Designing a minibinder for a halobacterial dihydrofolate reductase

The binder covers a patch of dihydrofolate reductase from Halobacteria where two helices and their neighboring loops present hydrophobic side chains among charged and polar ones. All structures and outcomes described here are computed, and none has been measured in an experiment.

Target sequence: MNNINSNDRSPTDGSERTHNQTTDHDVDIDIDIVLIAAVAANDIIGRDGEMPWHIPADLQQFKRRTMGHPVILGRRTYEAIIGALGEPFPGRTSIVLSSQSRDVPADVILVHSITSAIREASKNARERGVGTVYVAGGGGVYEQFLPLADRLRLTELHDEYEGDTKFPSWDDTVWQETTREKNETFDFVTYERTP

Starting binder, 87 residues: SKMSSNSKIWAVLLILIEYEPDDEKKLKRAGKLIKEENEEELEKFAKIIAKEVEGDPSDLEEVFKEMGLSDEEAKKLVEIIKKYKKQ

Predicted complex (target, then binder):
């Protein structure tokens, strides 16, 4: 469970709430932060601001998992999506993390800090009735959100690629592989933070 | 500015996965990007599509024409896809 204020749990709240919790549904939804990425065997996620591979199954999986959810994106990743589609991801809410002010469509949320990104994405998730916020890169955004994440949903490519941007390393005593779906040239893998 | 060939392939694939029925504008955009590619890059695209297509690749001919490819261009691309699907 990742809230902006993860230190606010109190023993009295836990015991009383489990007994007669029937309050506002919006405030009761726990929100998971999930990093979603395709990662080469040598940890590469990009070269010159683009992915050096083309795996349609990965794009399809990304759509399936993120549909109906808020998605936190760095500015360059957001711009690449706009450049490709001419619009933000359909059916999802783009939460764009950028240090600079910019014009964005009405259905895009621009934020200037990690704290604001989590707050706005969590609000959006609750409004949608879902419990997951996705973080879809780029590299700096993955690095910033990894300490806050509950789950990693990775497409692990079997091959190495040349590139200039890597997925952040993590502590494998904190993160445990929970599922692996094997494919010919990549695996779909989930890691969860240990209790 | 000018997209790399790698970014154009990515954009075309993303459009084909993300587009909704009746989104003619996105399809025309994908066709525009495909038309900018040389034969080598079109072969890369065709290889990718061949792995994903179930059934007869000839069904894609109408999609390519909706993307703005000519009859000749669409048929040619379908034939390349068929070549790689048989492998």
């Amino acid at each position: 469970m990742n809230n902006i204020n993860s230190n606010d749990r109190s023993p009295t709240d836990g015991s009383e709430r489990t007994h007669n919790q029937t309050t506002d549904h919006d405030v009761d939804i726990d929100i998971d932060i999930v990093l979603i990425a395709a990662v080469a065997a040598n940890d590469i996620i990009g070269r010159d601001g683009e992915m050096p591979w083309h795996i349609p199954a990965d794009l399809q999986q990304f759509k399936r998992r993120t549909m109906g959810h808020p998605v936190i994106l760095g500015r360059r990743t957001y711009e690449a999506i706009i450049g490709a589609l001419g619009e933000p991801f359909p059916g999802r809410t783009s939460i764009v993390l950028s240090s600079q002010s910019r014009d964005v469509p009405a259905d895009v949320i621009l934020v200037h800090s990690i704290t604001s990104a989590i707050r706005e994405a969590s609000k959006n998730a609750r409004e949608r009735g879902v419990g997951t916020v996705y973080v879809a890169g780029g590299g700096g955004v993955y690095e910033q959100f990894l300490p806050l994440a509950d789950r990693l949903r990775l497409t692990e490519l079997h091959d190495e690629y040349e590139g200039d941007t890597k997925f952040p390393s993590w502590d494998d005593t904190v993160w445990q592989e929970t599922t692996r779906e094997k494919n010919e040239t990549f695996d779909f893998v989930t890691y969860e933070r240990t209790p | 500015s000018k997209m790399s060939s790698n970014s154009k392939i990515w954009a075309v694939l993303l459009i084909l996965i993300e587009y909704e029925p009746d989104d003619e504008k996105k399809l025309k955009r994908a066709g525009k990007l495909i038309k900018e590619e040389n034969e080598e890059e079109l072969e890369k695209f065709a290889k990718i599509i061949a792995k994903e297509v179930e059934g007869d690749p000839s069904d894609l001919e109408e999609v390519f024409k909706e993307m703005g490819l000519s009859d000749e261009e669409a048929k040619k691309l379908v034939e390349i896809i068929k070549k790689y699907k048989k492998q």

The binder lays its first helix across this patch, from the target's E50 and H54 to its F89 and R92. Each step mutates the parent, meaning the best design so far, and is compared with it. Mutated positions always belong to the binder, and the residues they touch belong to the target.

1. What does E to R at position 18 do? The glutamate, in the first helix, lies against K63, L85 and F89 and forms a salt bridge with R92. Predicted affinity decreases sharply, and the variant has no reliable pose. Reversing the charge beside the target's K63 and R92 probably turns attraction into repulsion.

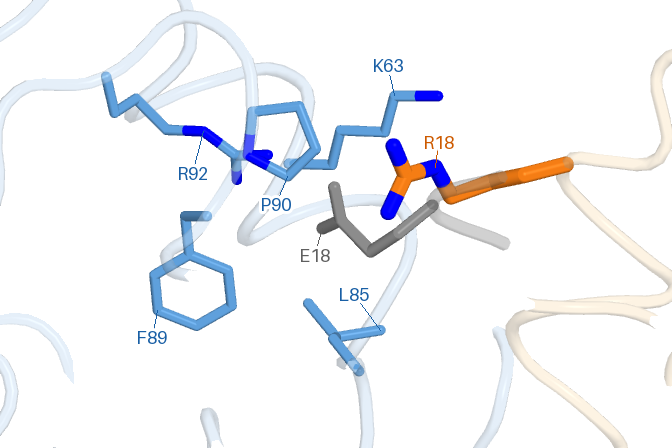
E to R at position 18, laid onto the parent's pose near target K63, F89 and R92, with the old side chain gray, the new one orange and target residues blue. Each close-up shows one of several predicted models, with close polar atoms joined by dashes; a bond that most other predictions lack is treated as absent in the text.

2. What about I to V at position 15 with E to W at position 18? The isoleucine rests on A84, and the glutamate pairs with R92. The variant is expected to be a much weaker binder, and its placement is uncertain. Losing the salt bridge would explain both this step and the previous one, though the smaller valine may contribute.

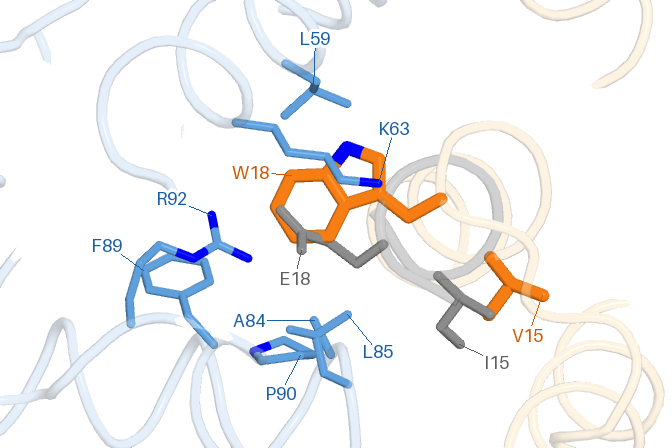
I to V at position 15 and E to W at position 18, near target K63, A84, L85 and R92.

3. How does L to F at position 13 fare alongside E to Q at position 52? The leucine touches H54 and P56, and the glutamate, in the third helix, touches P56. The modelled interface deteriorates. Both new residues meet P56, but position 13 loses H54, and binder L14 loses F89. The larger ring may shift the first helix, although the mutations are not tested separately.

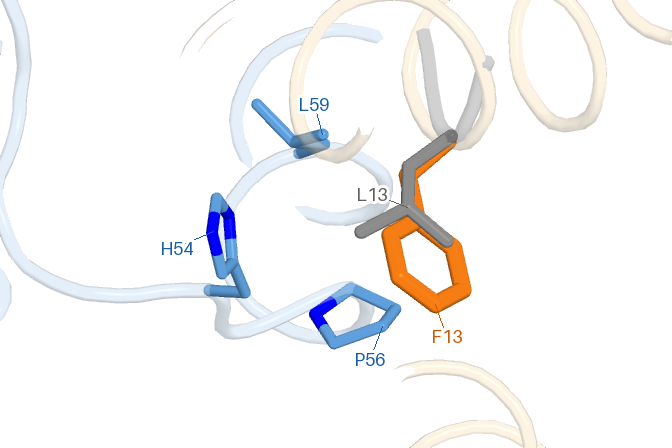
L to F at position 13, near target H54, P56 and L59.

4. What follows from N to P at position 6? Near the start of the first helix, the asparagine hydrogen bonds to E50, H54 and the backbone of M51. Predicted affinity decreases. Proline touches A80 instead, and binder S4 and S7 lose their bonds to E50. Unable to donate a hydrogen bond, proline probably unsettles this polar cluster.

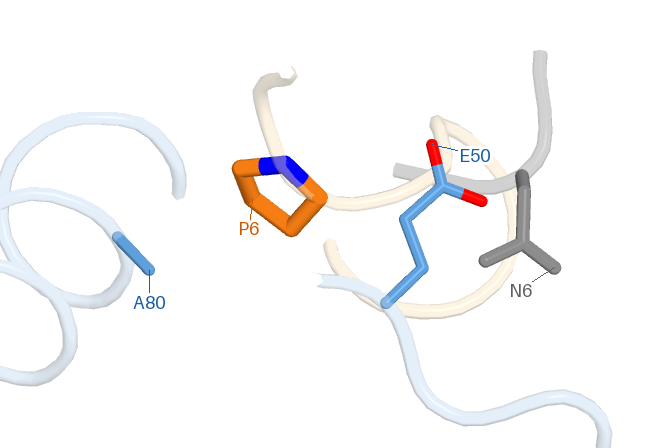
N to P at position 6, with the parent laid onto the new pose near target E50 and A80.

5. What is the effect of F to Y at position 64? This fourth-helix residue has no steady contact with the target. The modelled interface improves, and the variant becomes the parent. Tyrosine makes no steady contact either, but binder Y19 now touches L85 and E87, and binder R29 packs against L85 while E18 leaves it. The added hydroxyl may act indirectly, by adjusting how the binder's helices sit together.

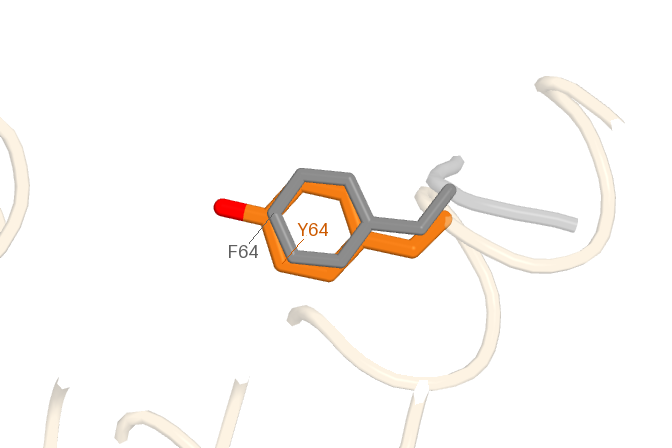
F to Y at position 64, with no target residue close enough to draw.

6. What happens with W to N at position 10? The tryptophan, in the first helix, lies against M51, L59, A80, I81 and A84. Predicted affinity barely moves, and the parent stays. Asparagine packs against H54 and hydrogen bonds to it and to the backbones of M51 and W53. These bonds plausibly offset the lost hydrophobic packing and a few contacts lost elsewhere along the helix.

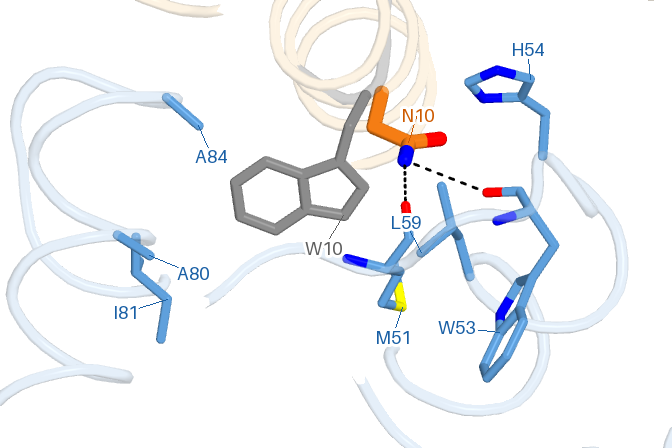
W to N at position 10, among target M51, W53, H54, I81 and A84.

7. How do A to K at position 11 and I to L at position 15 work together? The alanine sits on A84, and the isoleucine only grazes A84 and L85. The variant is expected to be a weaker binder. Lysine keeps A84 and leucine settles against L85, but binder N6 loses its bonds to E50 and M51, L14 loses F89, and D23 nears the like-charged E87. Either mutation could be nudging the helix out of place.

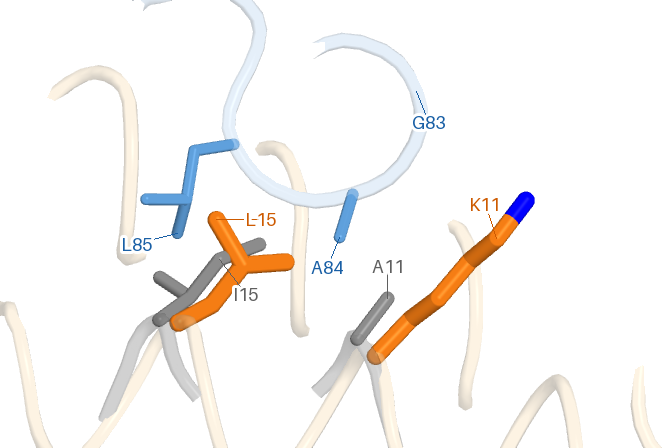
A to K at position 11 and I to L at position 15, beside target G83, A84 and L85.

8. What comes of S to A at position 7 with L to I at position 33? The serine hydrogen bonds to E50, while the second-helix leucine has no steady target contact. Predicted affinity increases, and both mutations join the parent. Alanine only brushes E50 and isoleucine makes no steady contact, so the contacts do not explain the gain. Alanine's preference for helices or altered internal packing might.

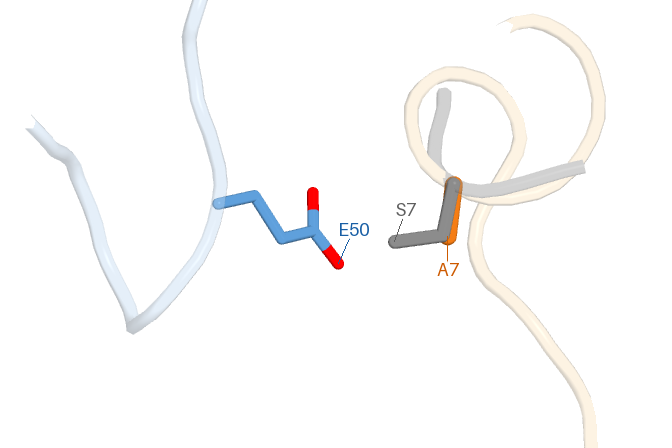
S to A at position 7, beside target E50.

9. Does S to T at position 4 matter? This loop serine hydrogen bonds to E50. The modelled interface is about as good as before, and the serine stays. Threonine keeps the bond and adds some packing on E50, suggesting that either small hydroxyl side chain serves.

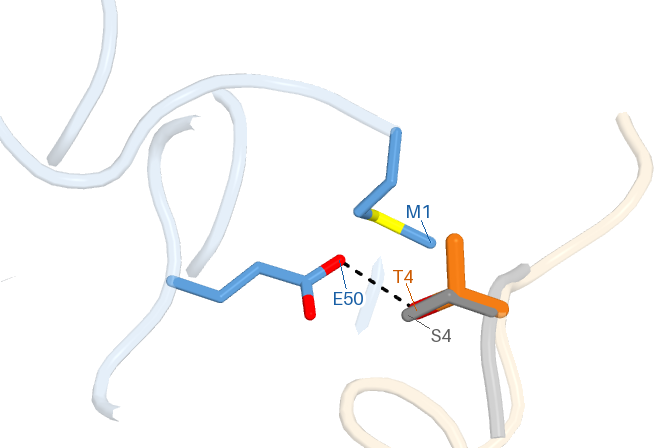
S to T at position 4, near target M1 and E50.

10. What does E to K at position 72 bring? The glutamate sits in the fifth helix, away from the interface. Predicted affinity holds level, and the parent is kept. Lysine also has no steady contact, so the reversed charge is probably too distant to matter.

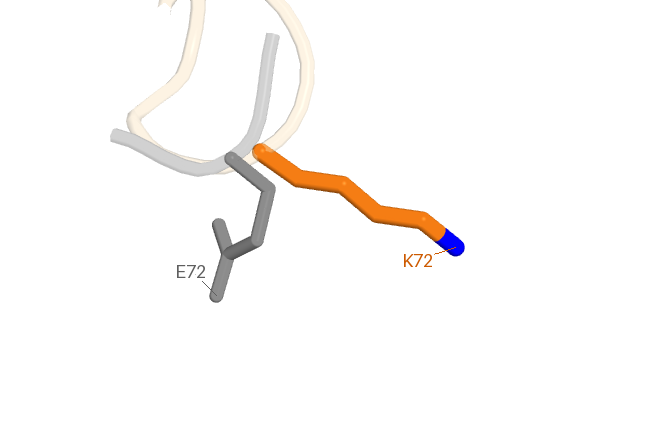
E to K at position 72, with no target residue in range.

11. And V to L at position 63? This fourth-helix valine has no steady partner on the target. The variant is expected to bind about as well, and is not carried forward. Leucine also stays clear of the target, and the binder seems to accommodate its extra bulk.

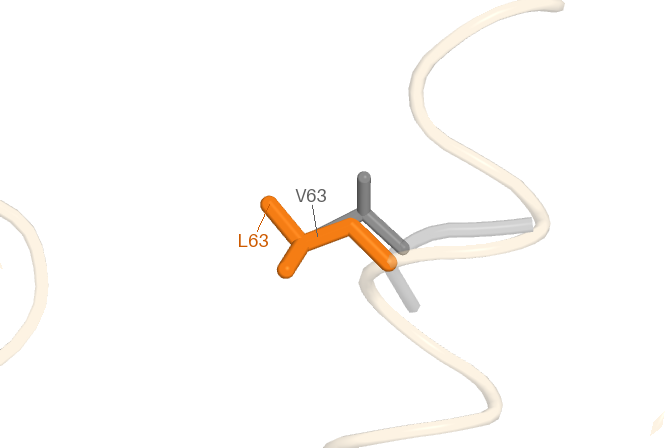
V to L at position 63, with no target residue nearby.

12. What results from S to Y at position 4 with W to H at position 10? The serine bonds to E50, and the tryptophan covers M51, A80, I81 and A84. The modelled interface deteriorates severely. Tyrosine finds no steady partner, while histidine touches only L59, which binder L14 now also reaches. Histidine seems to offer neither tryptophan's packing nor asparagine's bonds, but the lost bond to E50 may share the blame.

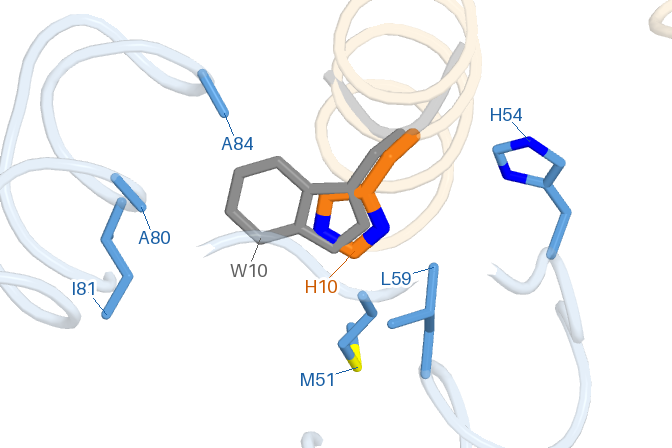
W to H at position 10, near target M51, L59, A80, I81 and A84.

13. How does I to V at position 17 fare with E to K at position 72? The isoleucine touches P56, L59 and Q60, and its backbone bonds to K63, while the glutamate lies off the interface. Predicted affinity is essentially unchanged, and neither mutation is kept. Valine preserves the bond and trades P56 for packing on K63, apparently an even exchange. The lysine again makes no steady contact.

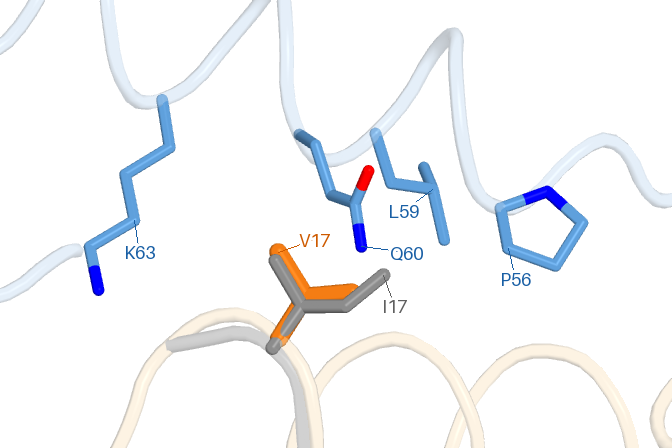
I to V at position 17, among target P56, L59, Q60 and K63.

14. What does I to V at position 48 do? From the third helix, the isoleucine presses on H54 and P56. The variant is expected to be a weaker binder. Valine reaches the same residues, but with one carbon fewer it probably fills the space less snugly.

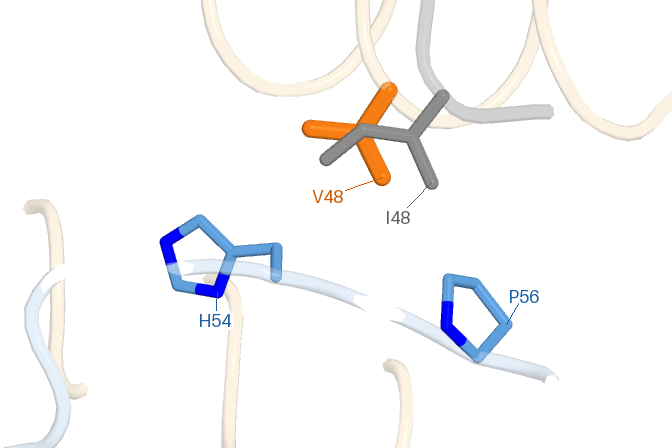
I to V at position 48, against target H54 and P56.

15. What about E to W at position 52? The glutamate lies against P56. The modelled interface neither improves nor deteriorates, so the parent stands. Tryptophan keeps P56 and adds packing and a hydrogen bond with Q60, to no evident benefit. This tolerance hints that position 13 mattered more in step 3.

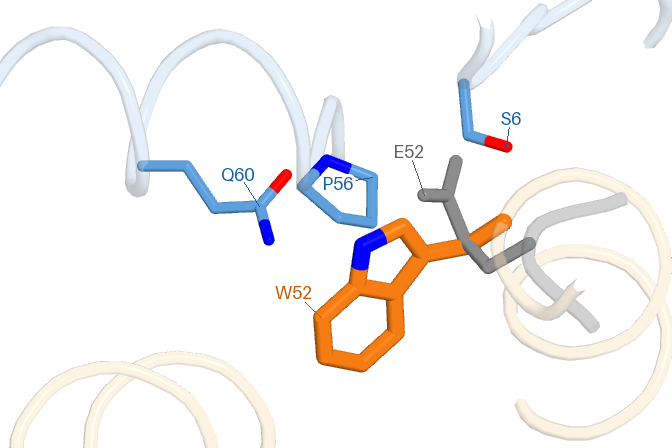
E to W at position 52, near target P56 and Q60.

16. What follows from N to T at position 6 with I to H at position 17? The asparagine packs on H54 and bonds to it, and the isoleucine touches P56, L59 and Q60, with a backbone bond to K63. Predicted affinity decreases. Histidine keeps those contacts and gains a bond to Q60, whereas threonine only skims E50, M51, P52 and H54. Losing the H54 bond, as proline did, is a likely cause, though a polar ring against L59 could also cost something.

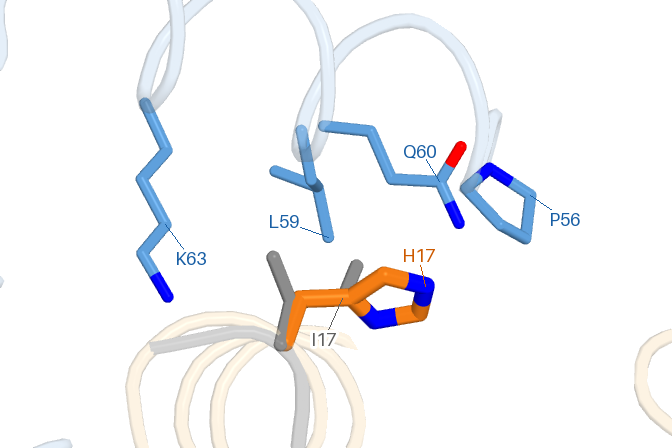
I to H at position 17, among target P56, L59, Q60 and K63.

17. What happens when W to N at position 10 accompanies E to I at position 61? The tryptophan covers M51, A80, I81 and A84, and the fourth-helix glutamate has no steady contact. Little changes in predicted affinity, and the parent remains. Isoleucine stays off the target, and binder L13 loses H54. Asparagine again bonds to H54 and the backbones of M51 and W53, which probably compensates for the missing ring.

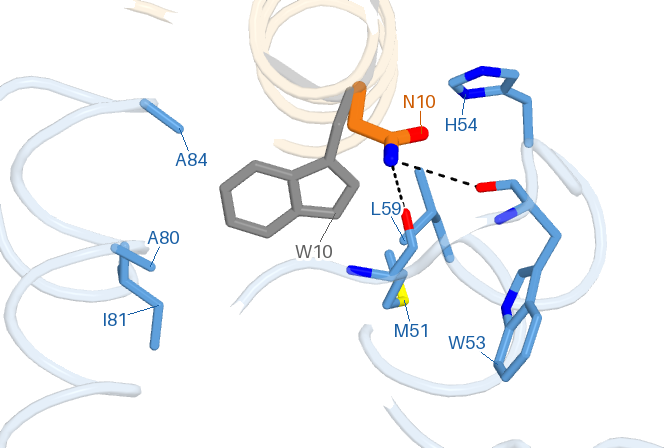
W to N at position 10, near target M51, W53, H54 and I81.

18. What is the effect of I to L at position 33? The isoleucine has no steady target contact, and this mutation restores the starting residue. The modelled interface deteriorates, so isoleucine stays. Leucine makes no steady contact either, pointing to an effect within the binder. This suggests that isoleucine contributed in step 8, while alanine's share remains unknown.

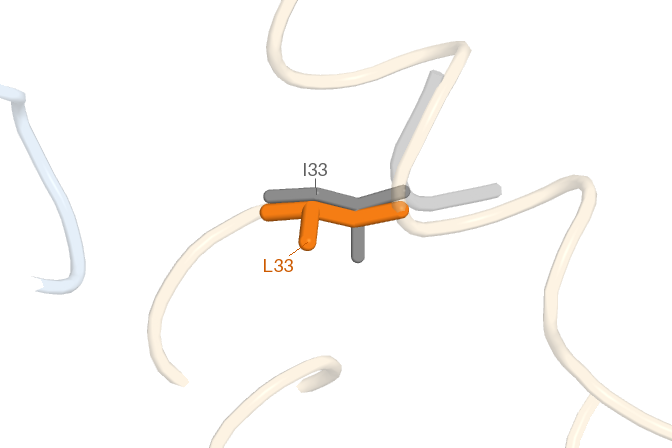
I to L at position 33, with no target residue close enough to show.

The best design comes from step 8 and carries S to A at position 7, L to I at position 33 and F to Y at position 64. Its modelled interface is confident, and it is expected to be a much stronger binder than the start.

Final binder: SKMSSNAKIWAVLLILIEYEPDDEKKLKRAGKIIKEENEEELEKFAKIIAKEVEGDPSDLEEVYKEMGLSDEEAKKLVEIIKKYKKQ

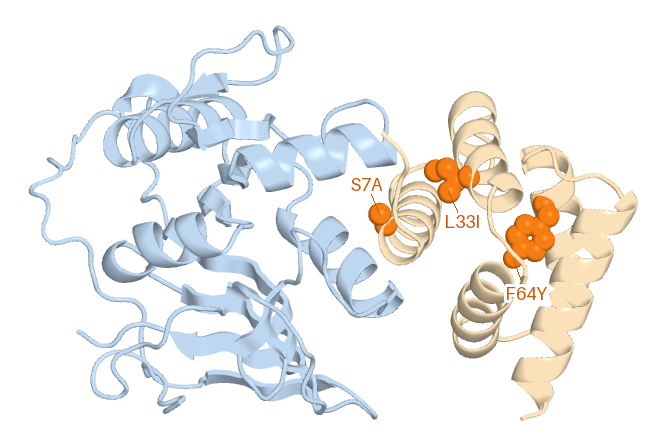
The final complex, with the target pale blue, the binder pale orange and side chains that differ from the start as orange spheres.

What does this target want from a binder? The predictions favor an acidic residue at position 18, facing the target's K63 and R92, a small hydroxyl at position 4 for E50, and asparagine at position 6 for H54. Position 10 can either pack with tryptophan or hydrogen bond with asparagine. Aliphatic side chains suit the middle: leucine at 13 and 14, isoleucine or valine at 17, and isoleucine at 48, together covering the target's H54, P56, L59, L85 and F89. Binder Y19, K26 and R29 hold the edge around the target's L85 and E87. Behind the interface, the predictions favor isoleucine at 33 and tyrosine at 64.

They disfavor arginine at 18, proline at 6, valine at 48 and leucine at 33. Tryptophan at 18, tyrosine at 4, histidine at 10 or 17, threonine at 6, phenylalanine at 13 and lysine at 11 also warrant caution, although each appears only alongside another mutation.